# Reading a nanobody interface on a polyhydroxyalkanoic acid system protein

An arginine projects from a helix near the C-terminus of the target, a polyhydroxyalkanoic acid system protein from Candidatus Accumulibacter (the sequence may be one domain of it). It offers a positive charge beside nonpolar side chains, with strands nearby. The binder is a 116-residue nanobody. All structures and binding outcomes here come from computation, and none has been measured.

Target sequence: MPQFAMTLALPEFVRQLQPLLAGWVVTPLADGWQLQQAGRGVEIRCQPLPMLQMGALALARLQVTVAFSGGSAEQHAAFMNDFQRHFRRGGG

Starting nanobody: QVQLQESGGGLVQAGGSLRLSCVASGRTDSIDLNVWFRQAPGKERKFVAAIHRERTSYAESVKGRFTISRDNAKNTVHLQMNSLKPEDTAVYYCHSIDGFDDGEYWGKGTQVTVSS

In silico complex, binder last:
């Protein structure tokens, strides 16, 4: 189950996530989203981590997990490649 | 997989100025937090200044005298140090944090010595 510790506020994570949701049926969860297509699903969860403090600068951090249900290993890898490509840019 | 190299340290008289640089190489595309720390002999490493995107933060002891900036085209972070005091004498370390996977990187440090 892939996990990432991101320096990113939740509203910005939600904004950046939107293009990846295209083509999925999305159900909100208490701390994430369930994405569904025929025969497979992806669960994305966000949990706050302790803020990073640097003097007066306080930066939100998120523990992000991605869990797959159904689907092939190739489909899981393709989703993770798209996810990482989208977020690894340091999208600011 | 990121290397940081500081430069610009040296000996300067009180009241003088120095400009430190930190050049990043390797996989730098998701580095979005850059920090300067300093460590005087026998003391713990202390925060000096940070930049995250366009937001900056400074230790109270350096506010108004030091300015942190970032040149994204050159993957370089600068610390402009004006009105230097003997108590600014320390080894200055560059520190970077990857905003995607929380990777932390440190430079080897550059000595700043401020004489009376």
């Amino acid at each position: 189950m892939p996990q990432f510790a991101m320096t990113l506020a939740l509203p910005e994570f939600v904004r950046q996530l939107q293009p990846l949701l295209a083509g999925w049926v999305v159900t909100p969860l208490a701390d994430g989203w369930q994405l569904q297509q025929a025969g497979r699903g992806v669960e994305i969860r966000c949990q706050p981590l302790p803020m990073l403090q640097m003097g007066a600068l306080a930066l939100a951090r998120l523990q992000v997990t991605v869990a797959f249900s159904g689907g092939s290993a190739e489909q899981h890898a393709a989703f993770m490649n798209d996810f990482q490509r989208h977020f690894r840019r340091g999208g600011g | 997989q990121v290397q940081l190299q500081e430069s610009g340290g040296g000996l300067v008289q009180a009241g003088g100025s120095l400009r430190l640089s930190c050049v990043a190489s390797g996989r730098t595309d998701s580095i979005d937090l850059n920090v300067w720390f300093r460590q005087a002999p026998g003391k713990e490493r202390k925060f000096v200044a940070a930049i995250h995107r366009e937001r900056t933060s400074y230790a109270e002891s350096v506010k108004g005298r030091f300015t942190i900036s970032r040149d994204n085209a050159k993957n370089t972070v600068h610390l402009q140090m004006n009105s230097l005091k003997p108590e600014d004498t320390a080894v200055y370390y560059c520190h970077s944090i990857d905003g995607f996977d929380d990777g932390e990187y440190w430079g080897k440090g550059t000595q700043v010595t401020v004489s009376s």

Residues are numbered sequentially along each chain, without an antibody numbering scheme. Each mutant makes one substitution in the nanobody, starting from the best design so far.

## Around the target's Arg88

Problem: What follows from changing aspartate 98 to serine in CDR3?

Solution: The mutant scores below the starting design. Asp98 has no steady contact with the target at this stage, and the serine mutant has no reliably predicted pose. The contacts do not explain the loss.

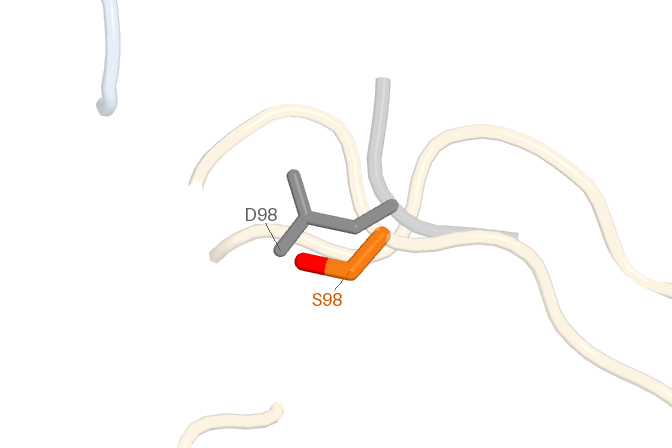
Aspartate 98 to serine, overlaid on the earlier pose, with the old side chain gray and the new one orange; target residues, blue in these close-ups, are too distant to appear here. Dashes in these pictures mark polar contacts in a single prediction; the description keeps to bonds found in a majority of the models.

Problem: How does aspartate 29 to serine, in CDR1, compare?

Solution: It scores level with the starting design, which stays. Asp29 only grazes the target's Arg88, Arg89 and Gly90, and serine similarly brushes Arg88 and Gly92. Such glancing contact suggests that this charge contributes little.

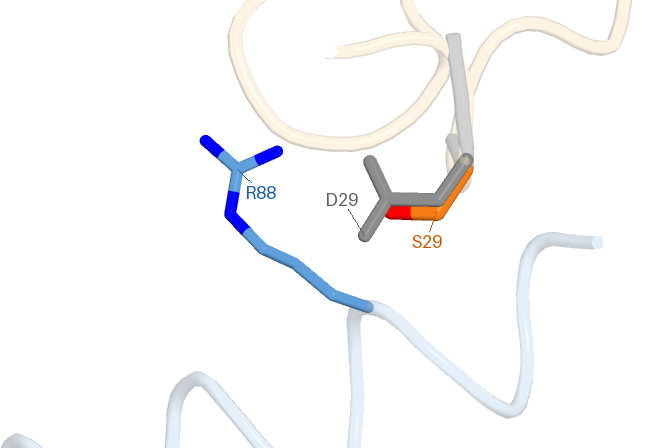
Aspartate 29 to serine, with the target's Arg88.

Problem: What does phenylalanine 100 to aspartate do in CDR3?

Solution: The modelled interface deteriorates sharply, and the substitution is dropped. Phe100 rests against the target's Phe4, Met6, Gln84, Phe87 and Arg88, whereas the mutant cannot be placed with confidence. Aspartate could in principle pair with Arg88, but a small charged group is probably a poor replacement for a ring in this largely nonpolar pocket.

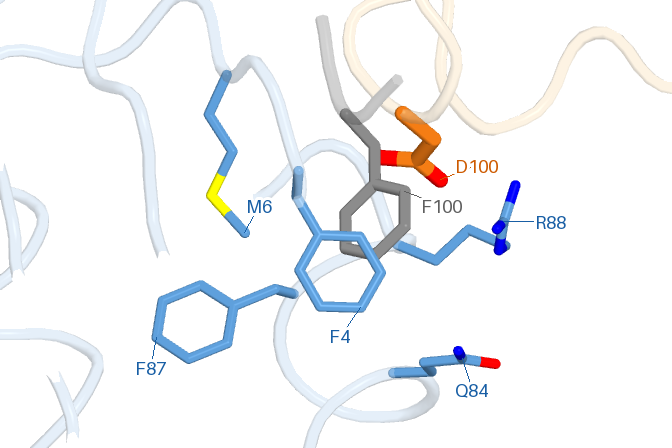
Phenylalanine 100 to aspartate, overlaid on the earlier pose, with the target's Phe4, Met6, Gln84, Phe87 and Arg88.

## The nonpolar surfaces and their borders

Problem: How does the design respond to leucine 33 to tryptophan in CDR1?

Solution: This mutant underperforms the starting design in silico. Leu33 lies against the target's Leu52 and Leu59, and with tryptophan the pose becomes uncertain. Both side chains are hydrophobic, so the bulk and rigidity of the indole are the likelier difficulty.

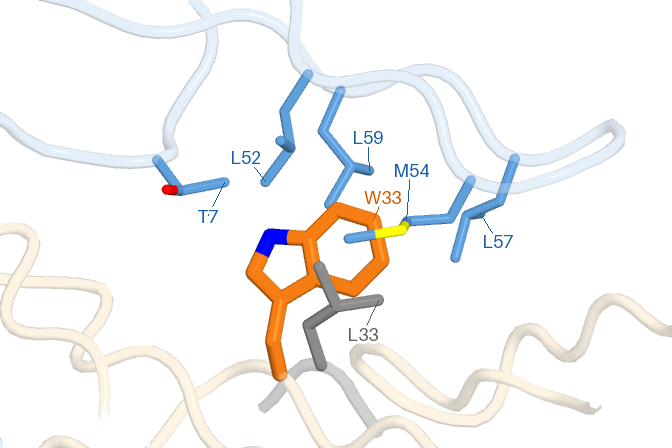
Leucine 33 to tryptophan, with the target's Thr7, Leu52, Met54, Leu57 and Leu59.

Problem: In CDR2, what comes of histidine 52 to leucine?

Solution: The result scores below the starting design. His52 leans on the target's Leu59, and the leucine mutant yields no dependable pose. Although leucine seems a natural partner for leucine, the flat shape or polar nitrogens of histidine may matter here.

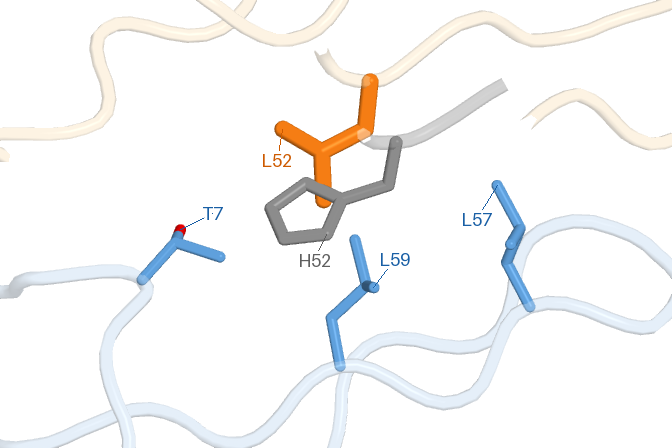
Histidine 52 to leucine, with the target's Thr7, Leu57 and Leu59.

Problem: What is the effect of aspartate 101 to tryptophan in CDR3?

Solution: The modelled interface deteriorates relative to the start. Asp101 forms a salt bridge with the target's Arg88, which neutral tryptophan cannot supply, and the mutant's placement is unresolved. Lost charge pairing, added bulk or both could be responsible.

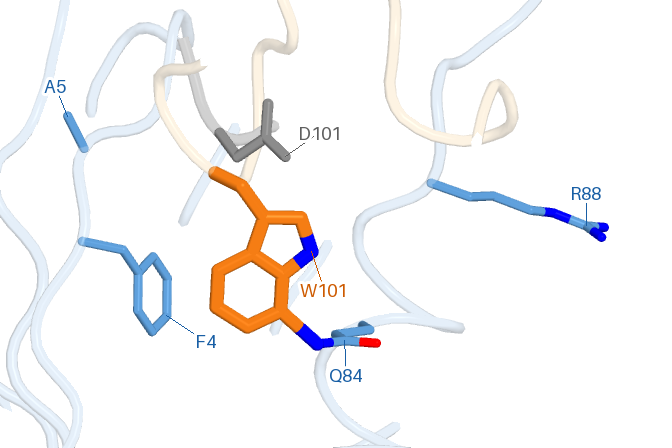
Aspartate 101 to tryptophan, with the target's Phe4, Ala5, Gln84 and Arg88.

Problem: Where does leucine 33 to tyrosine leave the design?

Solution: It scores far below the start. The leucine's fit against the target's Leu52 and Leu59 gives way to a complex with no trustworthy pose. Together with the tryptophan result, this suggests that large rings suit the position poorly, and tyrosine also brings a hydroxyl to a greasy surface.

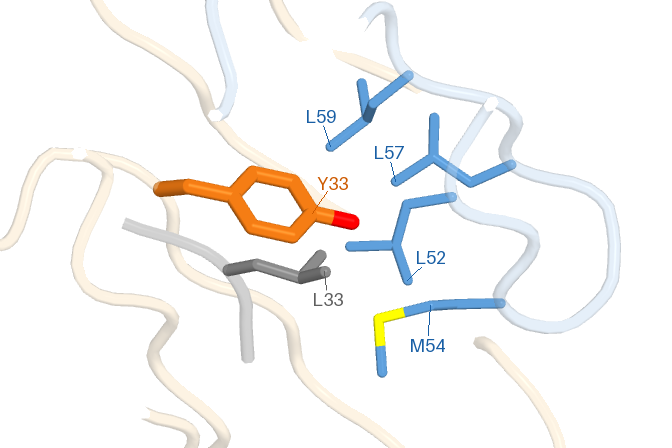
Leucine 33 to tyrosine, with the target's Leu52, Met54, Leu57 and Leu59.

Problem: How does phenylalanine 100 to tryptophan fare?

Solution: In silico, it underperforms the starting design. Phenylalanine sits among the target's Phe4, Met6, Gln84, Phe87 and Arg88, but no convincing pose emerges for tryptophan. Aromatic character alone appears insufficient, and the pocket may favor the smaller ring.

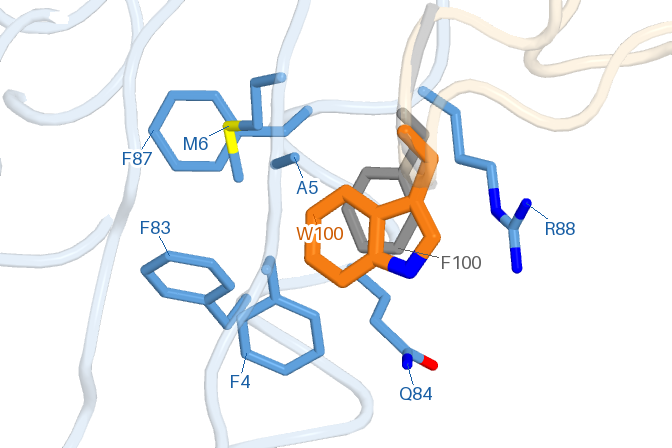
Phenylalanine 100 to tryptophan, with the target's Phe4, Ala5, Met6, Phe83, Gln84, Phe87 and Arg88.

Problem: What happens with leucine 33 to threonine?

Solution: The mutant scores below the starting design, which remains the best design so far. Threonine keeps the contact with the target's Leu59 but loses Leu52. It is shorter and more polar than leucine, so the substitutions at this position together point to a medium-sized aliphatic side chain.

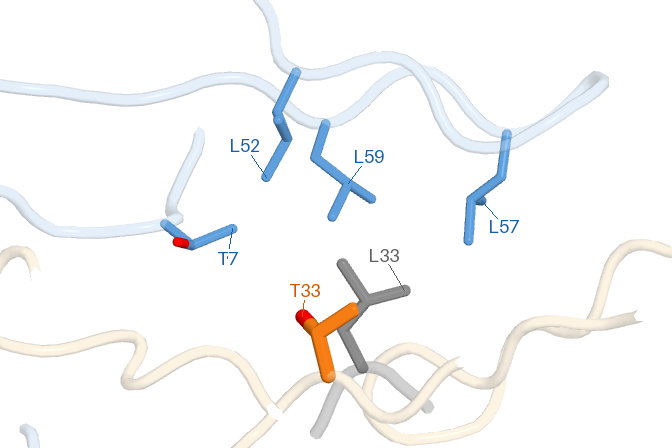
Leucine 33 to threonine, with the target's Thr7, Leu52, Leu57 and Leu59.

## The target's C-terminal end and the strand beside it

Problem: What does aspartate 32 to serine change in CDR1?

Solution: The modelled interface improves, and this mutant becomes the best design so far. Asp32 only skims the target's Thr7, while Ser32 settles against its terminal Gly92. The nanobody's Leu33 also gains contact with the target's Met54, and its Ile97 with Leu52. A smaller, uncharged residue may let the surfaces sit closer.

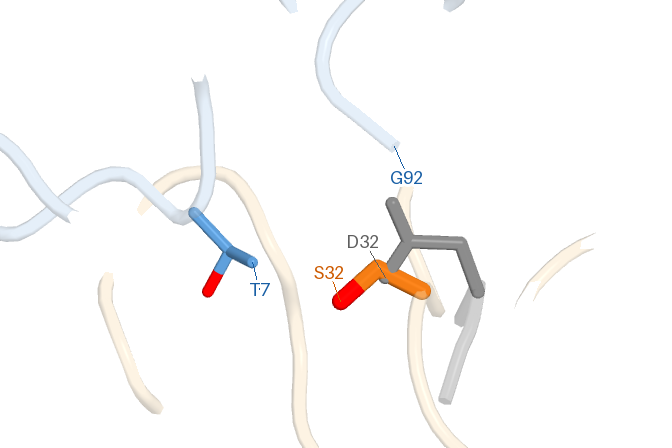
Aspartate 32 to serine, with the target's Thr7 and Gly92.

Problem: With Ser32 in place, how does glycine 99 to asparagine in CDR3 compare?

Solution: It underperforms the best design so far in silico and is set aside. Both residues make a backbone hydrogen bond with the target's Thr7, and the nanobody's Asp101 gains one with the target's Ala5. However, the nanobody loses the hydrogen bond from Ser30 to the target's Arg88 and the contact from Ile97 to Leu52. Glycine may allow a loop shape that asparagine disturbs.

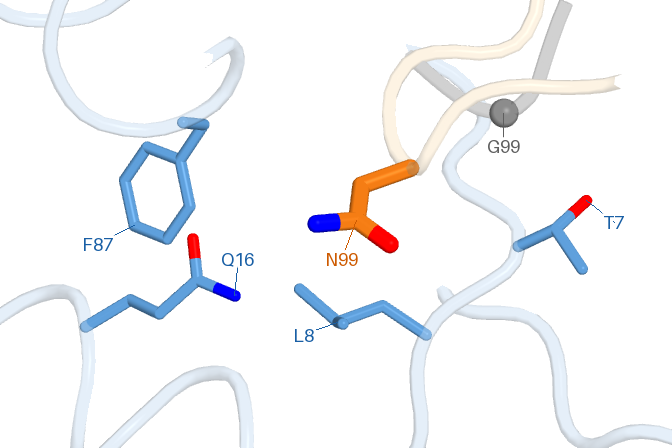
Glycine 99 to asparagine, with the target's Thr7, Leu8, Gln16 and Phe87.

Problem: What comes of arginine 53 to lysine in CDR2?

Solution: The modelled interface is about as good as before, so arginine stays. Arg53 makes a salt bridge with the target's Glu12 and a hydrogen bond to the Gly92 backbone. Lysine holds no steady contact, and the nanobody's Ile97 leaves the target's Leu52. The contacts do not explain why these losses cost so little.

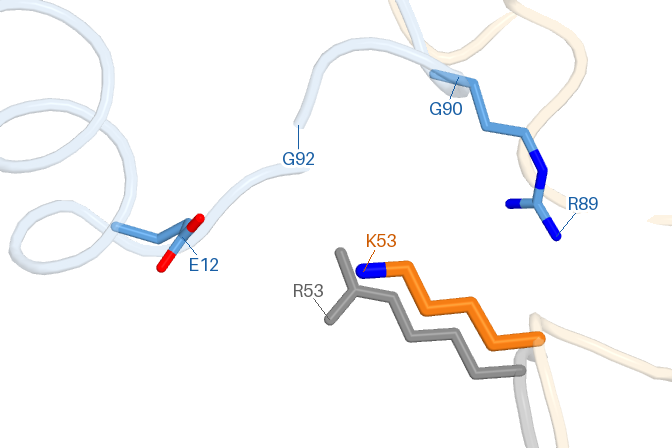
Arginine 53 to lysine, with the target's Glu12, Arg89, Gly90 and Gly92.

Problem: How does aspartate 29 to glutamate perform?

Solution: It scores on a par with the best design so far and is not kept. Asp29 now rests on the target's Arg88, whereas the longer glutamate only grazes it. As with serine earlier, the position appears tolerant.

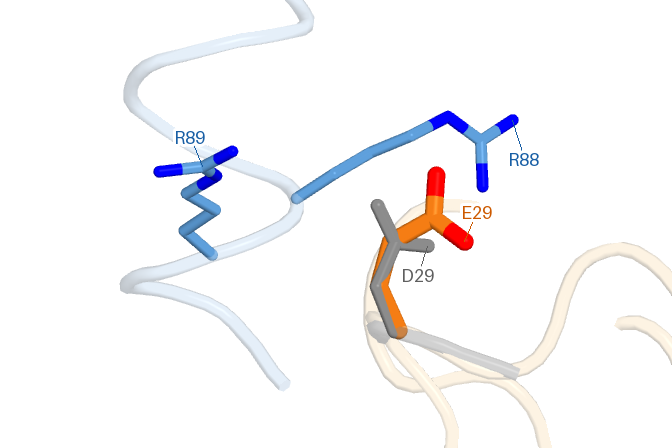
Aspartate 29 to glutamate, with the target's Arg88 and Arg89.

Problem: What follows from serine 30 to threonine in CDR1?

Solution: The modelled interface deteriorates, so serine is retained. Threonine still touches the target's Arg88 but loses serine's hydrogen bond to it. The nanobody's Asp29 gains a salt bridge with Arg88 and a backbone hydrogen bond with the target's Arg89. Meanwhile, the nanobody's Asp98 loses the salt bridge it has with Arg88 in the best design so far, its Phe100 loses contact with that arginine, and its Ile97 leaves the target's Leu52. The added methyl seems to rearrange the network around Arg88 at a net cost.

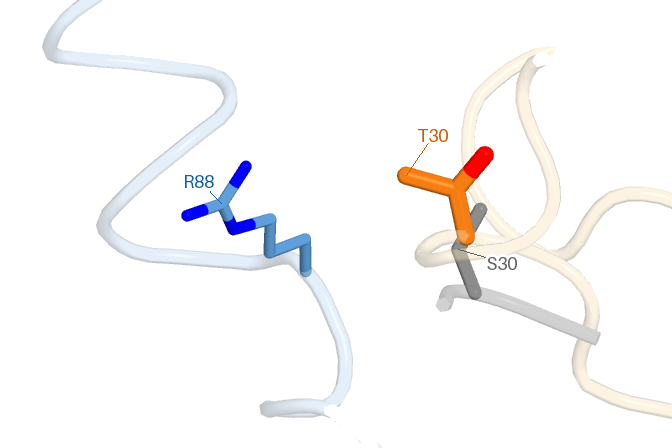
Serine 30 to threonine, with the target's Arg88.

## Along CDR3

Problem: What is the effect of isoleucine 97 to arginine?

Solution: This mutant outperforms the best design so far in silico and replaces it. Arginine preserves the contact with the target's Leu52, plausibly through its aliphatic stem, although its charge lies near the target's Arg61. The nanobody's Arg53 gains a hydrogen bond to the backbone of the target's Gly91, and its Ala50 loses contact with Met54. With like charges close together, the contacts do not readily explain the gain.

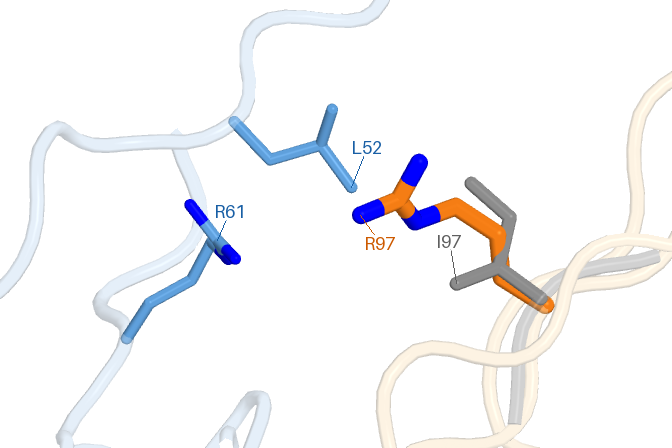
Isoleucine 97 to arginine, with the target's Leu52 and Arg61.

Problem: With Ser32 and Arg97 present, how does phenylalanine 100 to tryptophan fare?

Solution: It scores below the best design so far and is dropped. Either ring contacts the target's Phe4, Met6, Phe83, Gln84, Phe87 and Arg88. With tryptophan, though, Arg88 loses its hydrogen bond with the nanobody's Ser30 and its salt bridges with Asp98 and Asp101. The larger ring probably occupies the pocket at the expense of this polar network.

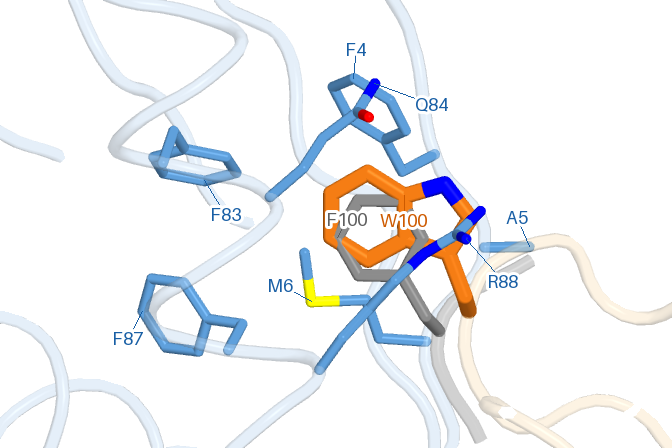
Phenylalanine 100 to tryptophan, with the target's Phe4, Ala5, Met6, Phe83, Gln84, Phe87 and Arg88.

Problem: And what of phenylalanine 100 to histidine?

Solution: The mutant underperforms the best design so far by a wide margin in silico, and phenylalanine stays. Histidine touches the target's Phe87 and Arg88 and hydrogen bonds to the Phe87 backbone, but gives up Phe4, Met6, Phe83 and Gln84. The nanobody's hydrogen bonds from Ser30 to Arg88 and from Arg53 to the target's Gly91 also vanish. A small polar ring apparently cannot replace the nonpolar packing.

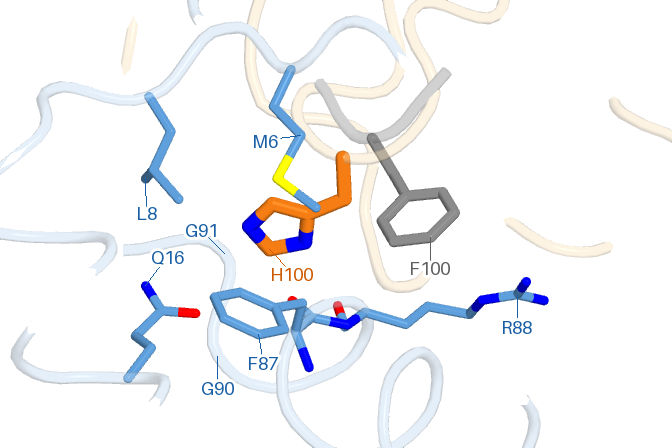
Phenylalanine 100 to histidine, with the target's Met6, Leu8, Gln16, Phe87, Arg88, Gly90 and Gly91.

Problem: What does aspartate 102 to glycine do?

Solution: The modelled interface improves on the best design so far, and the substitution is kept. Glycine preserves the backbone hydrogen bond with the target's Ala5 while giving up aspartate's packing on Ala5 and its salt bridge with Arg61. The nanobody's Ala50 regains the target's Met54, and its Ser57 no longer packs against Ala56. Added backbone freedom may outweigh the lost salt bridge, though the contacts do not establish this.

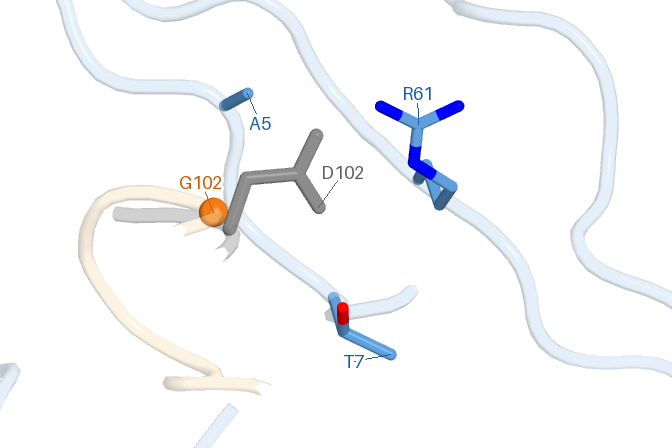
Aspartate 102 to glycine, with the target's Ala5, Thr7 and Arg61.

## The whole interface

The best design overall combines aspartate 32 to serine, isoleucine 97 to arginine and aspartate 102 to glycine. It scores far above the start, and its interface is predicted with confidence.

Final nanobody: QVQLQESGGGLVQAGGSLRLSCVASGRTDSISLNVWFRQAPGKERKFVAAIHRERTSYAESVKGRFTISRDNAKNTVHLQMNSLKPEDTAVYYCHSRDGFDGGEYWGKGTQVTVSS

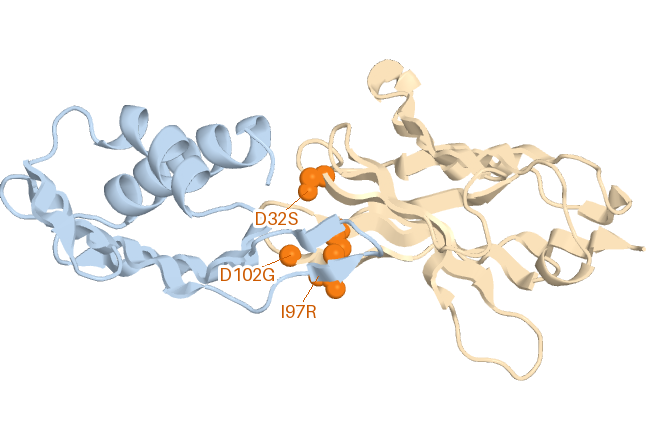
The final complex, with the target pale blue, the nanobody pale orange and the side chains that differ from the start as orange spheres.

The predictions favor phenylalanine at nanobody position 100, in the pocket formed by the target's Phe4, Met6, Phe83, Gln84, Phe87 and Arg88. They also favor surrounding Arg88 with the nanobody's Ser30, Asp98 and Asp101, which supply a small hydroxyl side chain and negative charge.

Along the target's strand, the preferred design uses Gly99 and Gly102 for backbone hydrogen bonds with Thr7 and Ala5. Near the target's terminal Gly92, it has small, neutral Ser32 and the ring of His52, both hydrogen bonding to the backbone.

On the target's nonpolar patch, the predictions favor the nanobody's Leu33 against Leu52 and Leu59, His52 against Leu59, and Arg97 against Leu52. The nanobody's Val35, Phe37, Phe47 and Ala50 cover the target's Met54, and its Arg55 and Ser57 meet Leu57, though these positions are untested.

Nanobody position 29 appears flexible, and position 53 tolerates lysine. The predictions disfavor larger or polar replacements for Phe100, large rings or threonine at 33, leucine at 52, asparagine at 99, and substitutions that disturb the nanobody's network around the target's Arg88.